The target was a Dabb family protein with the sequence: MYQRIVCFKFKAGTSPEVVQAHMADFRQLQDAMPYIVSYSGGLAISGDQGAPPGYDSLHYLTFSTLDDIDRYFAHDAHQRFITAHKDIWADVLVLNAEIDTV

The starting binder was an antibody Fv with the sequences: VH: QVQLVQSGAELKKPGSSVKVSCKASGYDFTDSVMNWVKQAPGQGLEWIGRIIVGDGVTHYNQDFKDKATLTVDKSTNTAYMELSSLRSEDTAVYYCARFRLDSLHDWGQGTLVTVSS VL: DIQMTQSPSTLSASVGDRVTITCKASENIFFFLSWYQQKPGKAPKLLIYGARYRATGVPSRFSGSGSGTDFTLTISSLQPDDFATYYCGQEGTPPGTFGQGTKVEVK

Predicted complex (target, then binder):
């Protein structure tokens, strides 16, 4: 069981409507790829002690295998998502990890 | 142990075709993504395309869309690349490589295809 | 298509030298960059993925850095086994693209 975290920082001046479309489009990737076991996501809130967050949005996905992550990344729906949105990204963070079940 | 074992060297005449095989072991081939890469003699690496094995969906480098055809046989865990209408410029080593975490983590040993008159 | 430009094309070095190879992408690829090592007659071998993570079995003298468009592979102390050709690549956005290569050869 594997987990994938994706965080985006949007370019300055990105409208709330564009951010909402980005959130909705990411969430909808599940409809094309049934091997996404679970998804959750949301907009960042303030950091510790009110510090600005390092990123603007967070997406958390789980997969049964690393191969599912690889075919997710290569899938046309994911590639269309990247093409549609990459120009508003100032930064992207991706972390993949096996889920420790101890 | 992931292994990608490719078919042997080929000597071909111009205008013919060749089908290179890449037999996978040590992982779940059915859910994987296989890439193909060309290296002409003394040259760098050139990406040909990839196949998402489970769906059979392919993505090609535009330079190879009329040259290469990527297929799979899930029952034998084997990926294939067919090169058509061979020319001298097609003389190269061809690699299969497994896509993992945005990179090509595992490579076949390469297949030399020589096209000569 | 995302063009990858390596520098230098050829580098002469001695065992023990610090070696630096650079790669520039024609557009922002964030951290989605790989480094490969290739020896004559052998398949390429992945060294670095995600701009900075060493692949399994890669010695700690190899490190990667950079993000966005400018990336660096560093060999902290060159060993005899490190004379080879090095390629950067991006396989995240089709078509996959590679740098032209950097040959590291004995001085």
């Amino acid at each position: 069981m594997y987990q994938r975290i994706v965080c985006f920082k949007f370019k300055a001046g990105t409208s709330p409507e564009v951010v909402q479309a980005h959130m909705a489009d990411f969430r909808q990737l599940q409809d094309a790829m049934p091997y996404i076991v679970s998804y959750s996501g949301g907009l960042a809130i303030s950091g510790d002690q009110g510090a600005p967050p390092g990123y603007d949005s967070l997406h958390y996905l789980t997969f049964s295998t690393l191969d599912d992550i690889d075919r997710y990344f290569a899938h046309d729906a994911h590639q269309r998502f990247i093409t549609a949105h990459k120009d508003i990204w100032a930064d992207v963070l991706v972390l993949n990890a096996e889920i420790d079940t101890v | 142990q992931v292994q990608l074992v490719q078919s042997g060297a080929e000597l071909k005449k111009p205008g013919s075709s060749v089908k290179v095989s890449c037999k996978a072991s040590g992982y779940d081939f059915t859910d994987s993504v296989m890439n193909w890469v060309k290296q002409a003699p003394g040259q760098g690496l050139e990406w040909i395309g990839r196949i998402i094995v489970g769906d059979g969906v392919t993505h090609y480098n535009q330079d190879f869309k009329d040259k290469a055809t990527l297929t799979v046989d899930k029952s034998t865990n084997t990926a294939y690349m067919e090169l058509s209408s061979l020319r001298s410029e097609d003389t190269a080593v061809y690699y299969c490589a497994r896509f993992r975490l945005d990179s090509l983590h595992d490579w076949g040993q390469g297949t030399l295809v020589t096209v000569s008159s | 298509d995302i063009q990858m430009t390596q520098s230098p094309s050829t580098l002469s070095a001695s065992v023990g030298d610090r070696v630096t190879i650079t790669c520039k992408a024609s557009e922002n690829i964030f951290f989605f960059l790989s480094w490969y090592q290739q020896k004559p007659g052998k398949a390429p071998k992945l060294l670095i993925y995600g701009a900075r993570y060493r692949a399994t079995g890669v010695p700690s003298r190899f490190s990667g850095s950079g993000s966005g468009t400018d990336f660096t592979l560093t060999i902290s102390s060159l060993q005899p086994d490190d004379f080879a050709t090095y390629y950067c690549g991006q396989e995240g956005t089709p078509p996959g693209t590679f740098g032209q290569g950097t040959k590291v050869e004995v001085k």

Residues are numbered sequentially along each chain. Binder residues carry the prefix VH or VL, and unprefixed residues belong to the target. All structures and binding effects here are computed estimates that only experiments could confirm.

The site had two parts. VH faced a helical stretch presenting the charged D67, D70 and R71 beside the nonpolar F73 and A74. VL reached from the helical Q79 and K86 to a largely hydrophobic strand running from W89 to V94. Each variant was built on the template, the best design so far.

Modeling suggested that, with VH V33I, VH R50K and VL E27K, the binder lost much of its affinity. In the template, VH V33 lay against R71 and A74, VH R50 against A74, and VL E27 formed a salt bridge with K86. The variant had no reliable pose, so repulsion between VL K27 and K86 was only one possible cause.

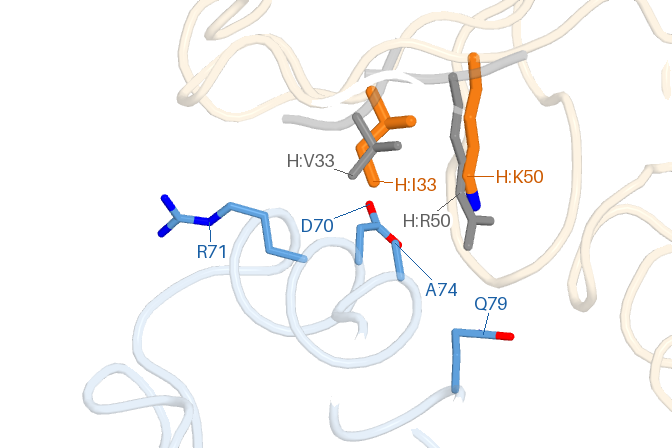
VH V33I and VH R50K near D70, R71, A74 and Q79, with old side chains gray, new ones orange and target residues blue. These views use one predicted model apiece and draw its polar contacts as dashes; the discussion ignores those that don't recur across predictions.

Binding was evaluated for VH G54D with VL P94L, which together were predicted to help. VH D54 formed a salt bridge with R71, where glycine had made no lasting contact, and VL L94 rested on Q79 as proline had. VH R50 gained a hydrogen bond to the A74 backbone, while the VL G92 backbone lost one to Q79. Neither replacement could be credited alone, and both entered the template.

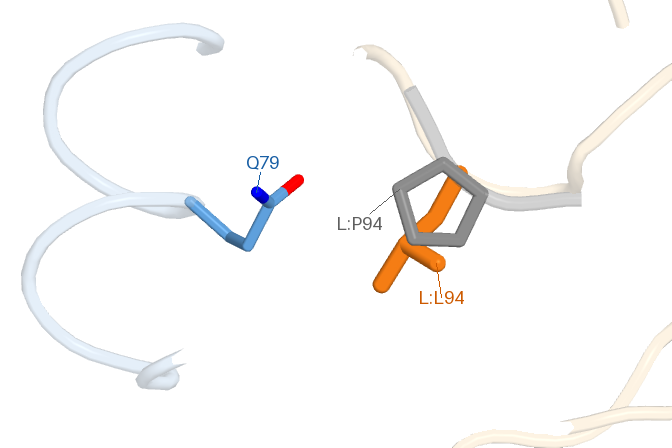
VL P94L beside Q79.

The CDR-H2 replacements VH I52L and VH D54N left predicted binding about as it was. Leucine covered A74 as isoleucine had, while asparagine gave up the salt bridge and only grazed R71. That bridge was perhaps dispensable, unless leucine compensated. The template was kept.

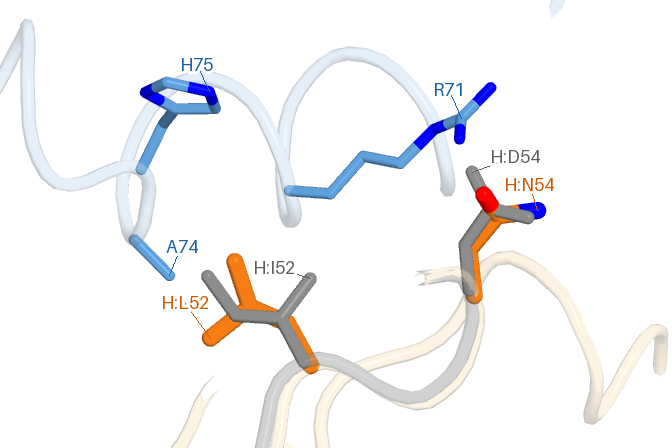
VH I52L and VH D54N with R71, A74 and H75.

Carrying VH V33T, VH L101F and VL F32V, the binder was expected to attach far less firmly. The replacements altered the valine against R71 and A74, the residue whose backbone hydrogen-bonded to D70, and the ring against V94. The variant could not be placed with confidence, leaving the cause unresolved.

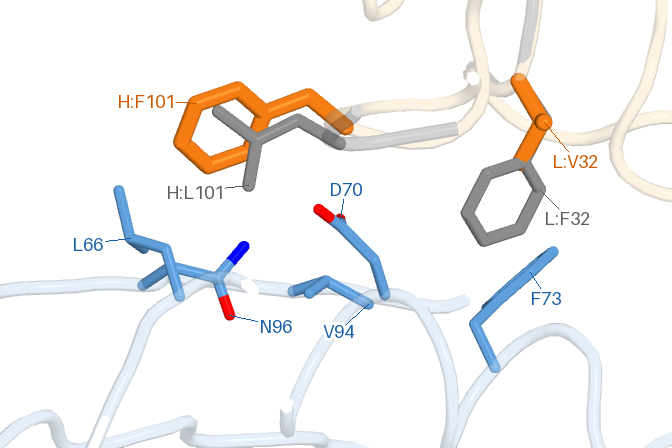
VH L101F and VL F32V laid onto the template's pose, with L66, D70, F73, V94 and N96.

Upon VH V33E and VH R98H, modeling suggested a large loss of affinity. VH R98 had only brushed D67, whereas VH V33 had packed against R71 and A74. No dependable pose emerged, but a charged group may have been costly in the space valine had filled.

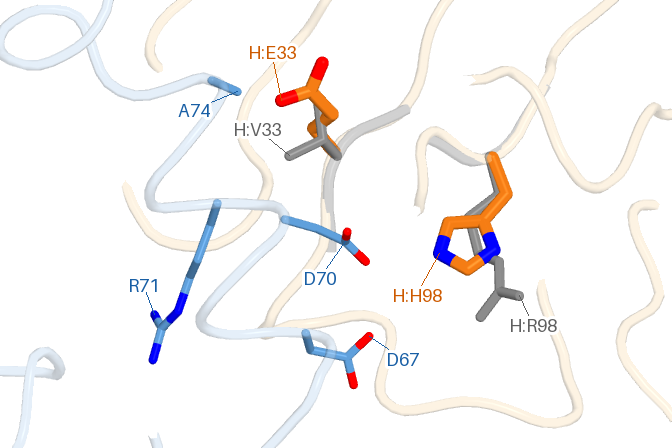
VH V33E and VH R98H laid onto the template's pose, with D67, D70, R71 and A74.

Evaluation of VH D31E with VH V33H predicted that the pair hurt binding severely. VH D31 had touched D67 and formed a salt bridge with R71, but the new contacts could not be established. Isoleucine, threonine, glutamate and histidine at VH 33 had now all accompanied large losses. This suggested a close fit for valine, although none had been tested alone.

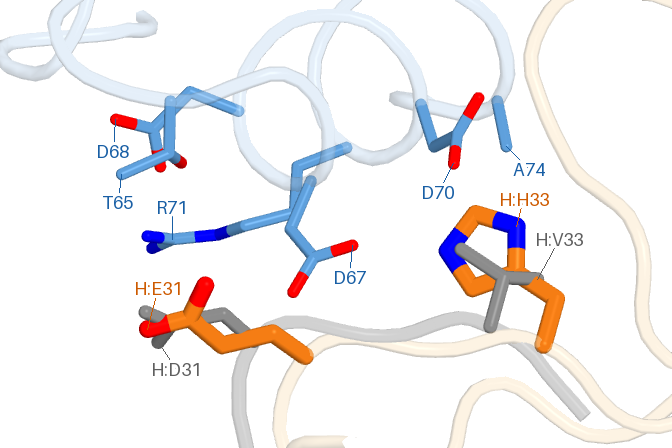
VH D31E and VH V33H among T65, D67, D68, D70, R71 and A74.

In CDR-H1 and CDR-L3, VH D31S and VL T93L left modeled binding essentially unchanged. Serine still touched R71 but shed both the salt bridge and an unfavorable approach to D68, effects that may have canceled. VL L93 packed against I82, where threonine had only skimmed K86, and VL F32 gained contact with F73. Neither replacement was retained.

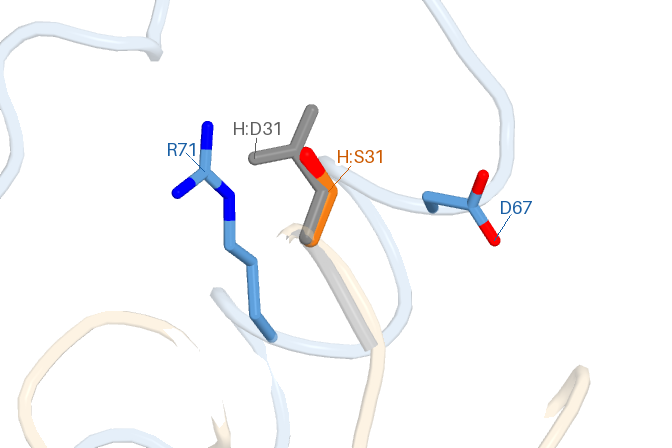
VH D31S beside D67 and R71.

With VL N28V and VL F30W, the binder was predicted to hold the target less firmly. Valine lost asparagine's faint contacts with W89 and A90. Tryptophan kept the packing against W89, D91 and V92 and added K86, so the contacts did not readily explain the decline.

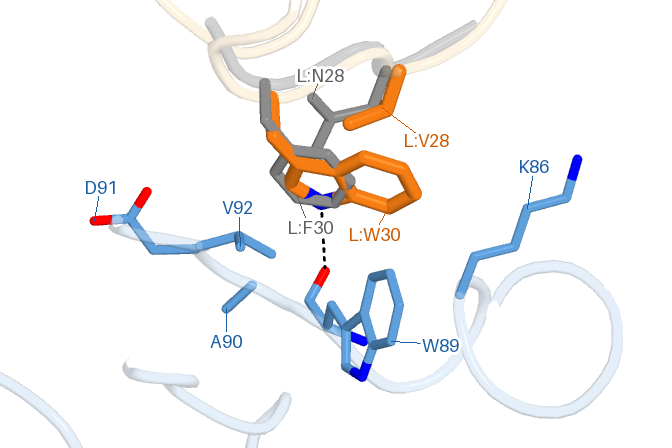
VL F30W and VL N28V with K86, W89, A90, D91 and V92.

Modeling indicated that, upon VH D31K and VL G92F, the binder gained affinity. Glycine had scarcely reached the target, whereas VL F92 lay against I82 and W89, a hydrophobic pair well suited to an aromatic ring. VH K31 still touched D67 and R71 and removed the repulsion with D68, but it placed a like charge near R71 instead of a salt bridge. Elsewhere, VH D102 formed a salt bridge with R4 and VL F32 met F73. The new ring plausibly contributed, though its effect was not isolated. Both replacements joined the template.

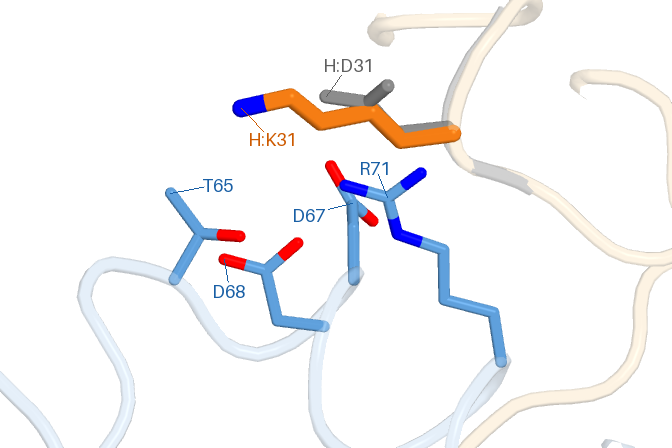
VH D31K with T65, D67, D68 and R71.

Binding was assessed for VH L101I, VL F31Y and VL F92N, which were predicted to hurt it. VL N92 touched F73 instead of I82 and W89, consistent with a role for the lost ring. However, VH I101 also lost contact with N96 while keeping its backbone bond to D70, and the bridge from VH D102 to R4 disappeared. VL 31 remained peripheral with either side chain.

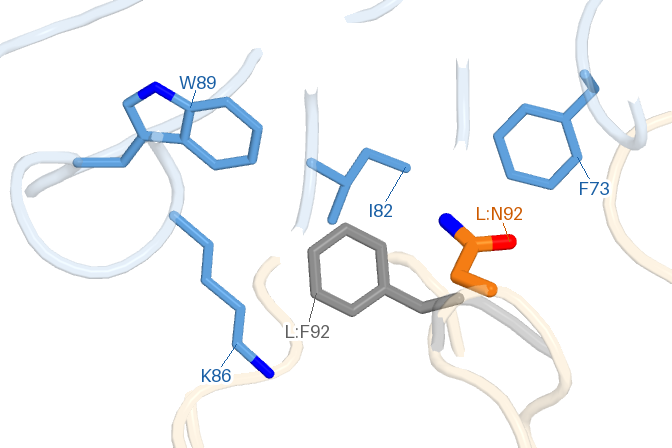
VL F92N among F73, I82, K86 and W89.

The CDR-H1 pair VH D28T and VH T30I made little difference to computed binding. Threonine removed a negative charge near D67, and VH K31 gained a salt bridge with D68, while VH 30 stayed out of steady contact. The seemingly better electrostatics brought no clear benefit, and the template stood.

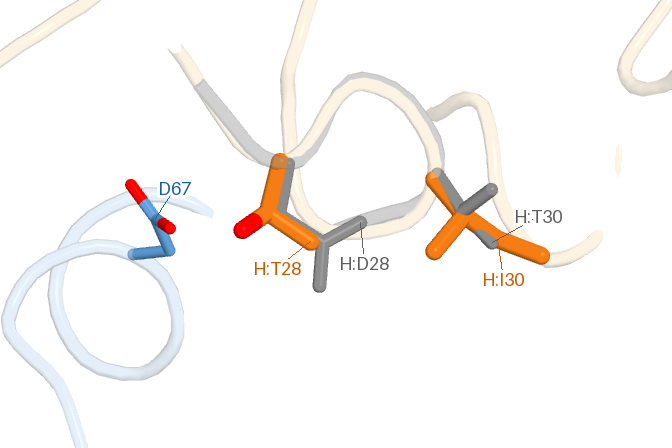
VH D28T and VH T30I with D67.

Carrying VH I52F, VH L101Y and VL R52S, the binder was expected to attach more firmly. VH F52 spread across R71, A74 and H75, where isoleucine had covered only A74. VH Y101 kept the backbone bond to D70 but not the contact with N96, and VL S52 gave up a marginal contact with L93.

Around them, VH F99 reached A74, VL F31 reached V94, and the VL F92 backbone bonded to Q79. Contacts lapsed between VH V33 and A74, VH D102 and R4, and VL F32 and V94. Broader coverage of the helix was one plausible reason for the gain, and all three replacements passed into the template.

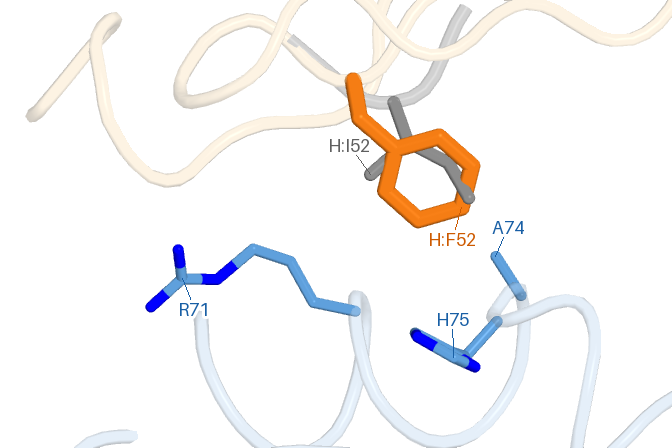
VH I52F beside R71, A74 and H75.

Modeling suggested that VH R100K with VL F30S cost the binder affinity. Lysine still touched D70 but lacked arginine's salt bridges to D67 and D70, probably because a single amino group cannot span two carboxylates as a guanidinium can. Serine merely grazed V92, where phenylalanine had covered W89, D91 and V92. Either loss could have been responsible.

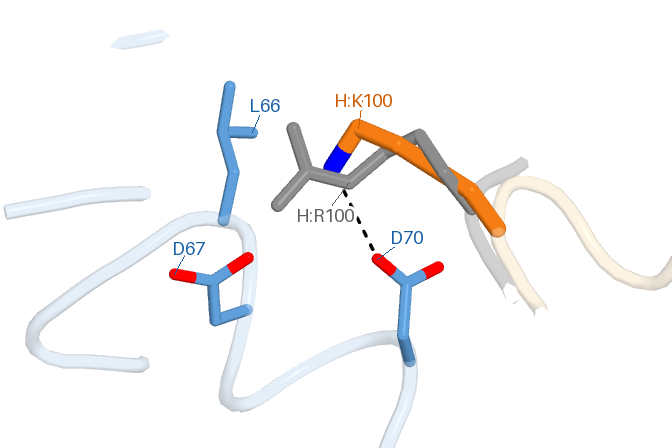
VH R100K with L66, D67 and D70.

Binding was evaluated for VH F99Y, VH R100Y and VL L94I, which impaired it in the model. VH Y99 kept contact with D70 but left F73 and A74, and the uncharged VH Y100 could not replace the salt bridges. VL I94 held its backbone bond to Q79 without the packing. VH D102 left F73 and gained a backbone bond to D70, bringing two negative charges together.

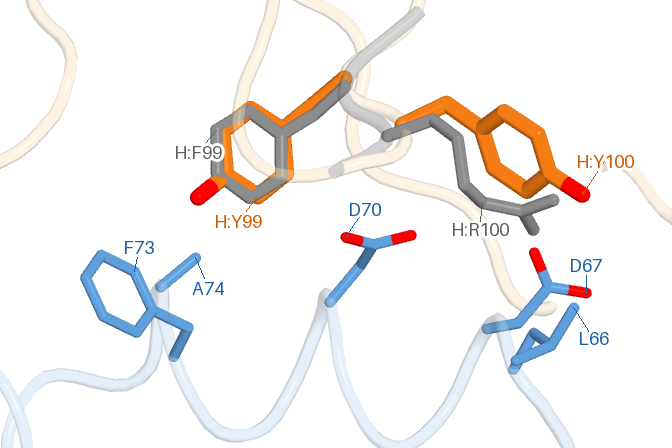
VH F99Y and VH R100Y with L66, D67, D70, F73 and A74.

In CDR-H3 and CDR-L1, VH F99V, VH Y101H and VL F30L weakened predicted binding. Valine no longer reached F73 or A74, leucine missed D91, and VL F92 lost W89. The backbone bond from VH 101 to D70 survived, and VH R98 gained a salt bridge with D67, but these apparently did not offset the thinner packing.

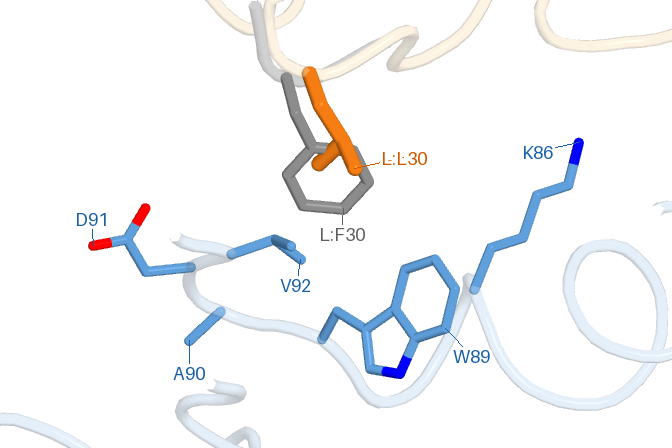
VL F30L with K86, W89, A90, D91 and V92.

Bearing VH R100K and VL F32S, the binder was predicted to attach less firmly. Lysine again failed to bridge D67 and D70, and serine retained little of the ring's contact with F73. Packing against R71, W89 and V94 also diminished, although VH D54 gained a hydrogen bond to Y35. Every variant lacking VH R100 had fared worse, which suggested, without proving, that the arginine mattered.

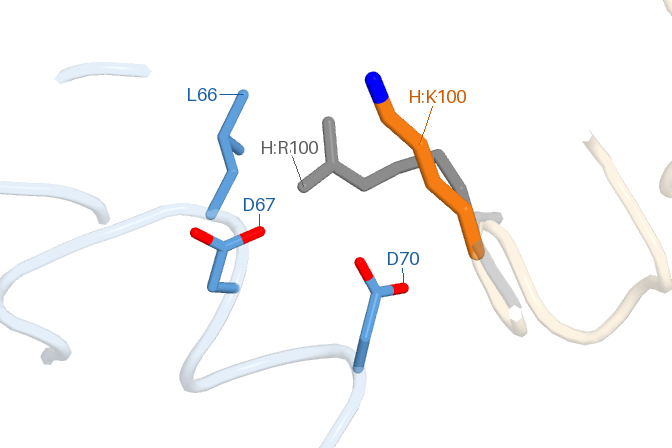
VH R100K beside L66, D67 and D70.

Modeling suggested that, upon VH F52M, VH D102Y and VL F30Y, the binder lost affinity. Both tyrosines preserved the earlier packing and added hydrogen bonds, VH Y102 to R4 and VL Y30 to the backbones of K86 and W89. Methionine, however, lost H75, and VL F92 lost its backbone bond to Q79. The new bonds may have gained little over those the same groups could make with water.

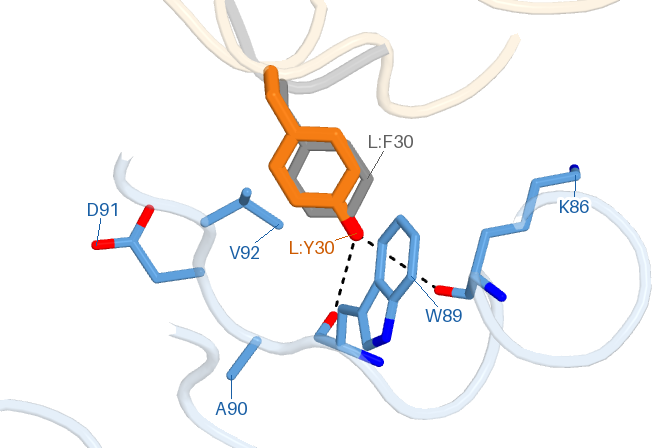
VL F30Y with K86, W89, A90, D91 and V92.

The best design combined VH D31K, VH I52F, VH G54D and VH L101Y with VL R52S, VL G92F and VL P94L, and was predicted to bind far better than the starting Fv.

Its sequences were: VH: QVQLVQSGAELKKPGSSVKVSCKASGYDFTKSVMNWVKQAPGQGLEWIGRIFVDDGVTHYNQDFKDKATLTVDKSTNTAYMELSSLRSEDTAVYYCARFRYDSLHDWGQGTLVTVSS VL: DIQMTQSPSTLSASVGDRVTITCKASENIFFFLSWYQQKPGKAPKLLIYGASYRATGVPSRFSGSGSGTDFTLTISSLQPDDFATYYCGQEFTLPGTFGQGTKVEVK

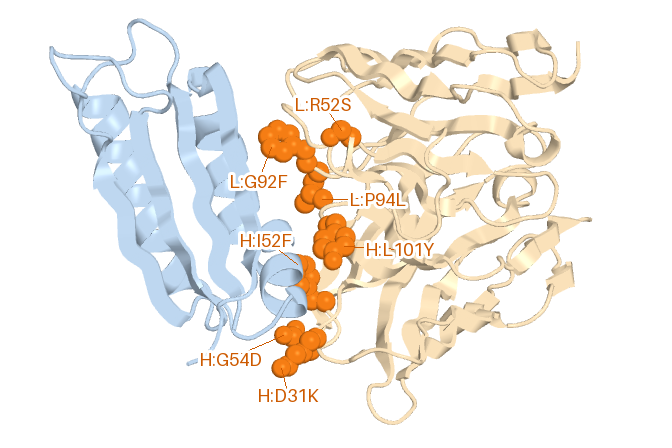
The final complex, with the target pale blue, the binder pale orange and side chains that differ from the start as orange spheres.

Because replacements always came in groups, the preferences at single positions remained inferences. On the helical side, the predictions favored arginine at VH 100 to span D67 and D70, phenylalanine at VH 99 over F73 and A74, and phenylalanine at VH 52 across R71, A74 and H75. Beside these they favored a compact valine at VH 33. VH 101 bonded to D70 through its backbone with several different side chains, and VH 31 and VH 54 appeared tolerant of changes in charge.

On the other side, the predictions favored phenylalanine at VL 30 against W89, D91 and V92, at VL 92 against I82 and W89, and at VL 32 against F73. Leucine at VL 94 beside Q79 and glutamate at VL 27 opposite K86 completed that surface. The predictions argued against replacing VH V33 or VH R100, exchanging these rings for smaller side chains, or assuming that a larger ring or an extra hydrogen bond would improve on a phenylalanine that already fitted.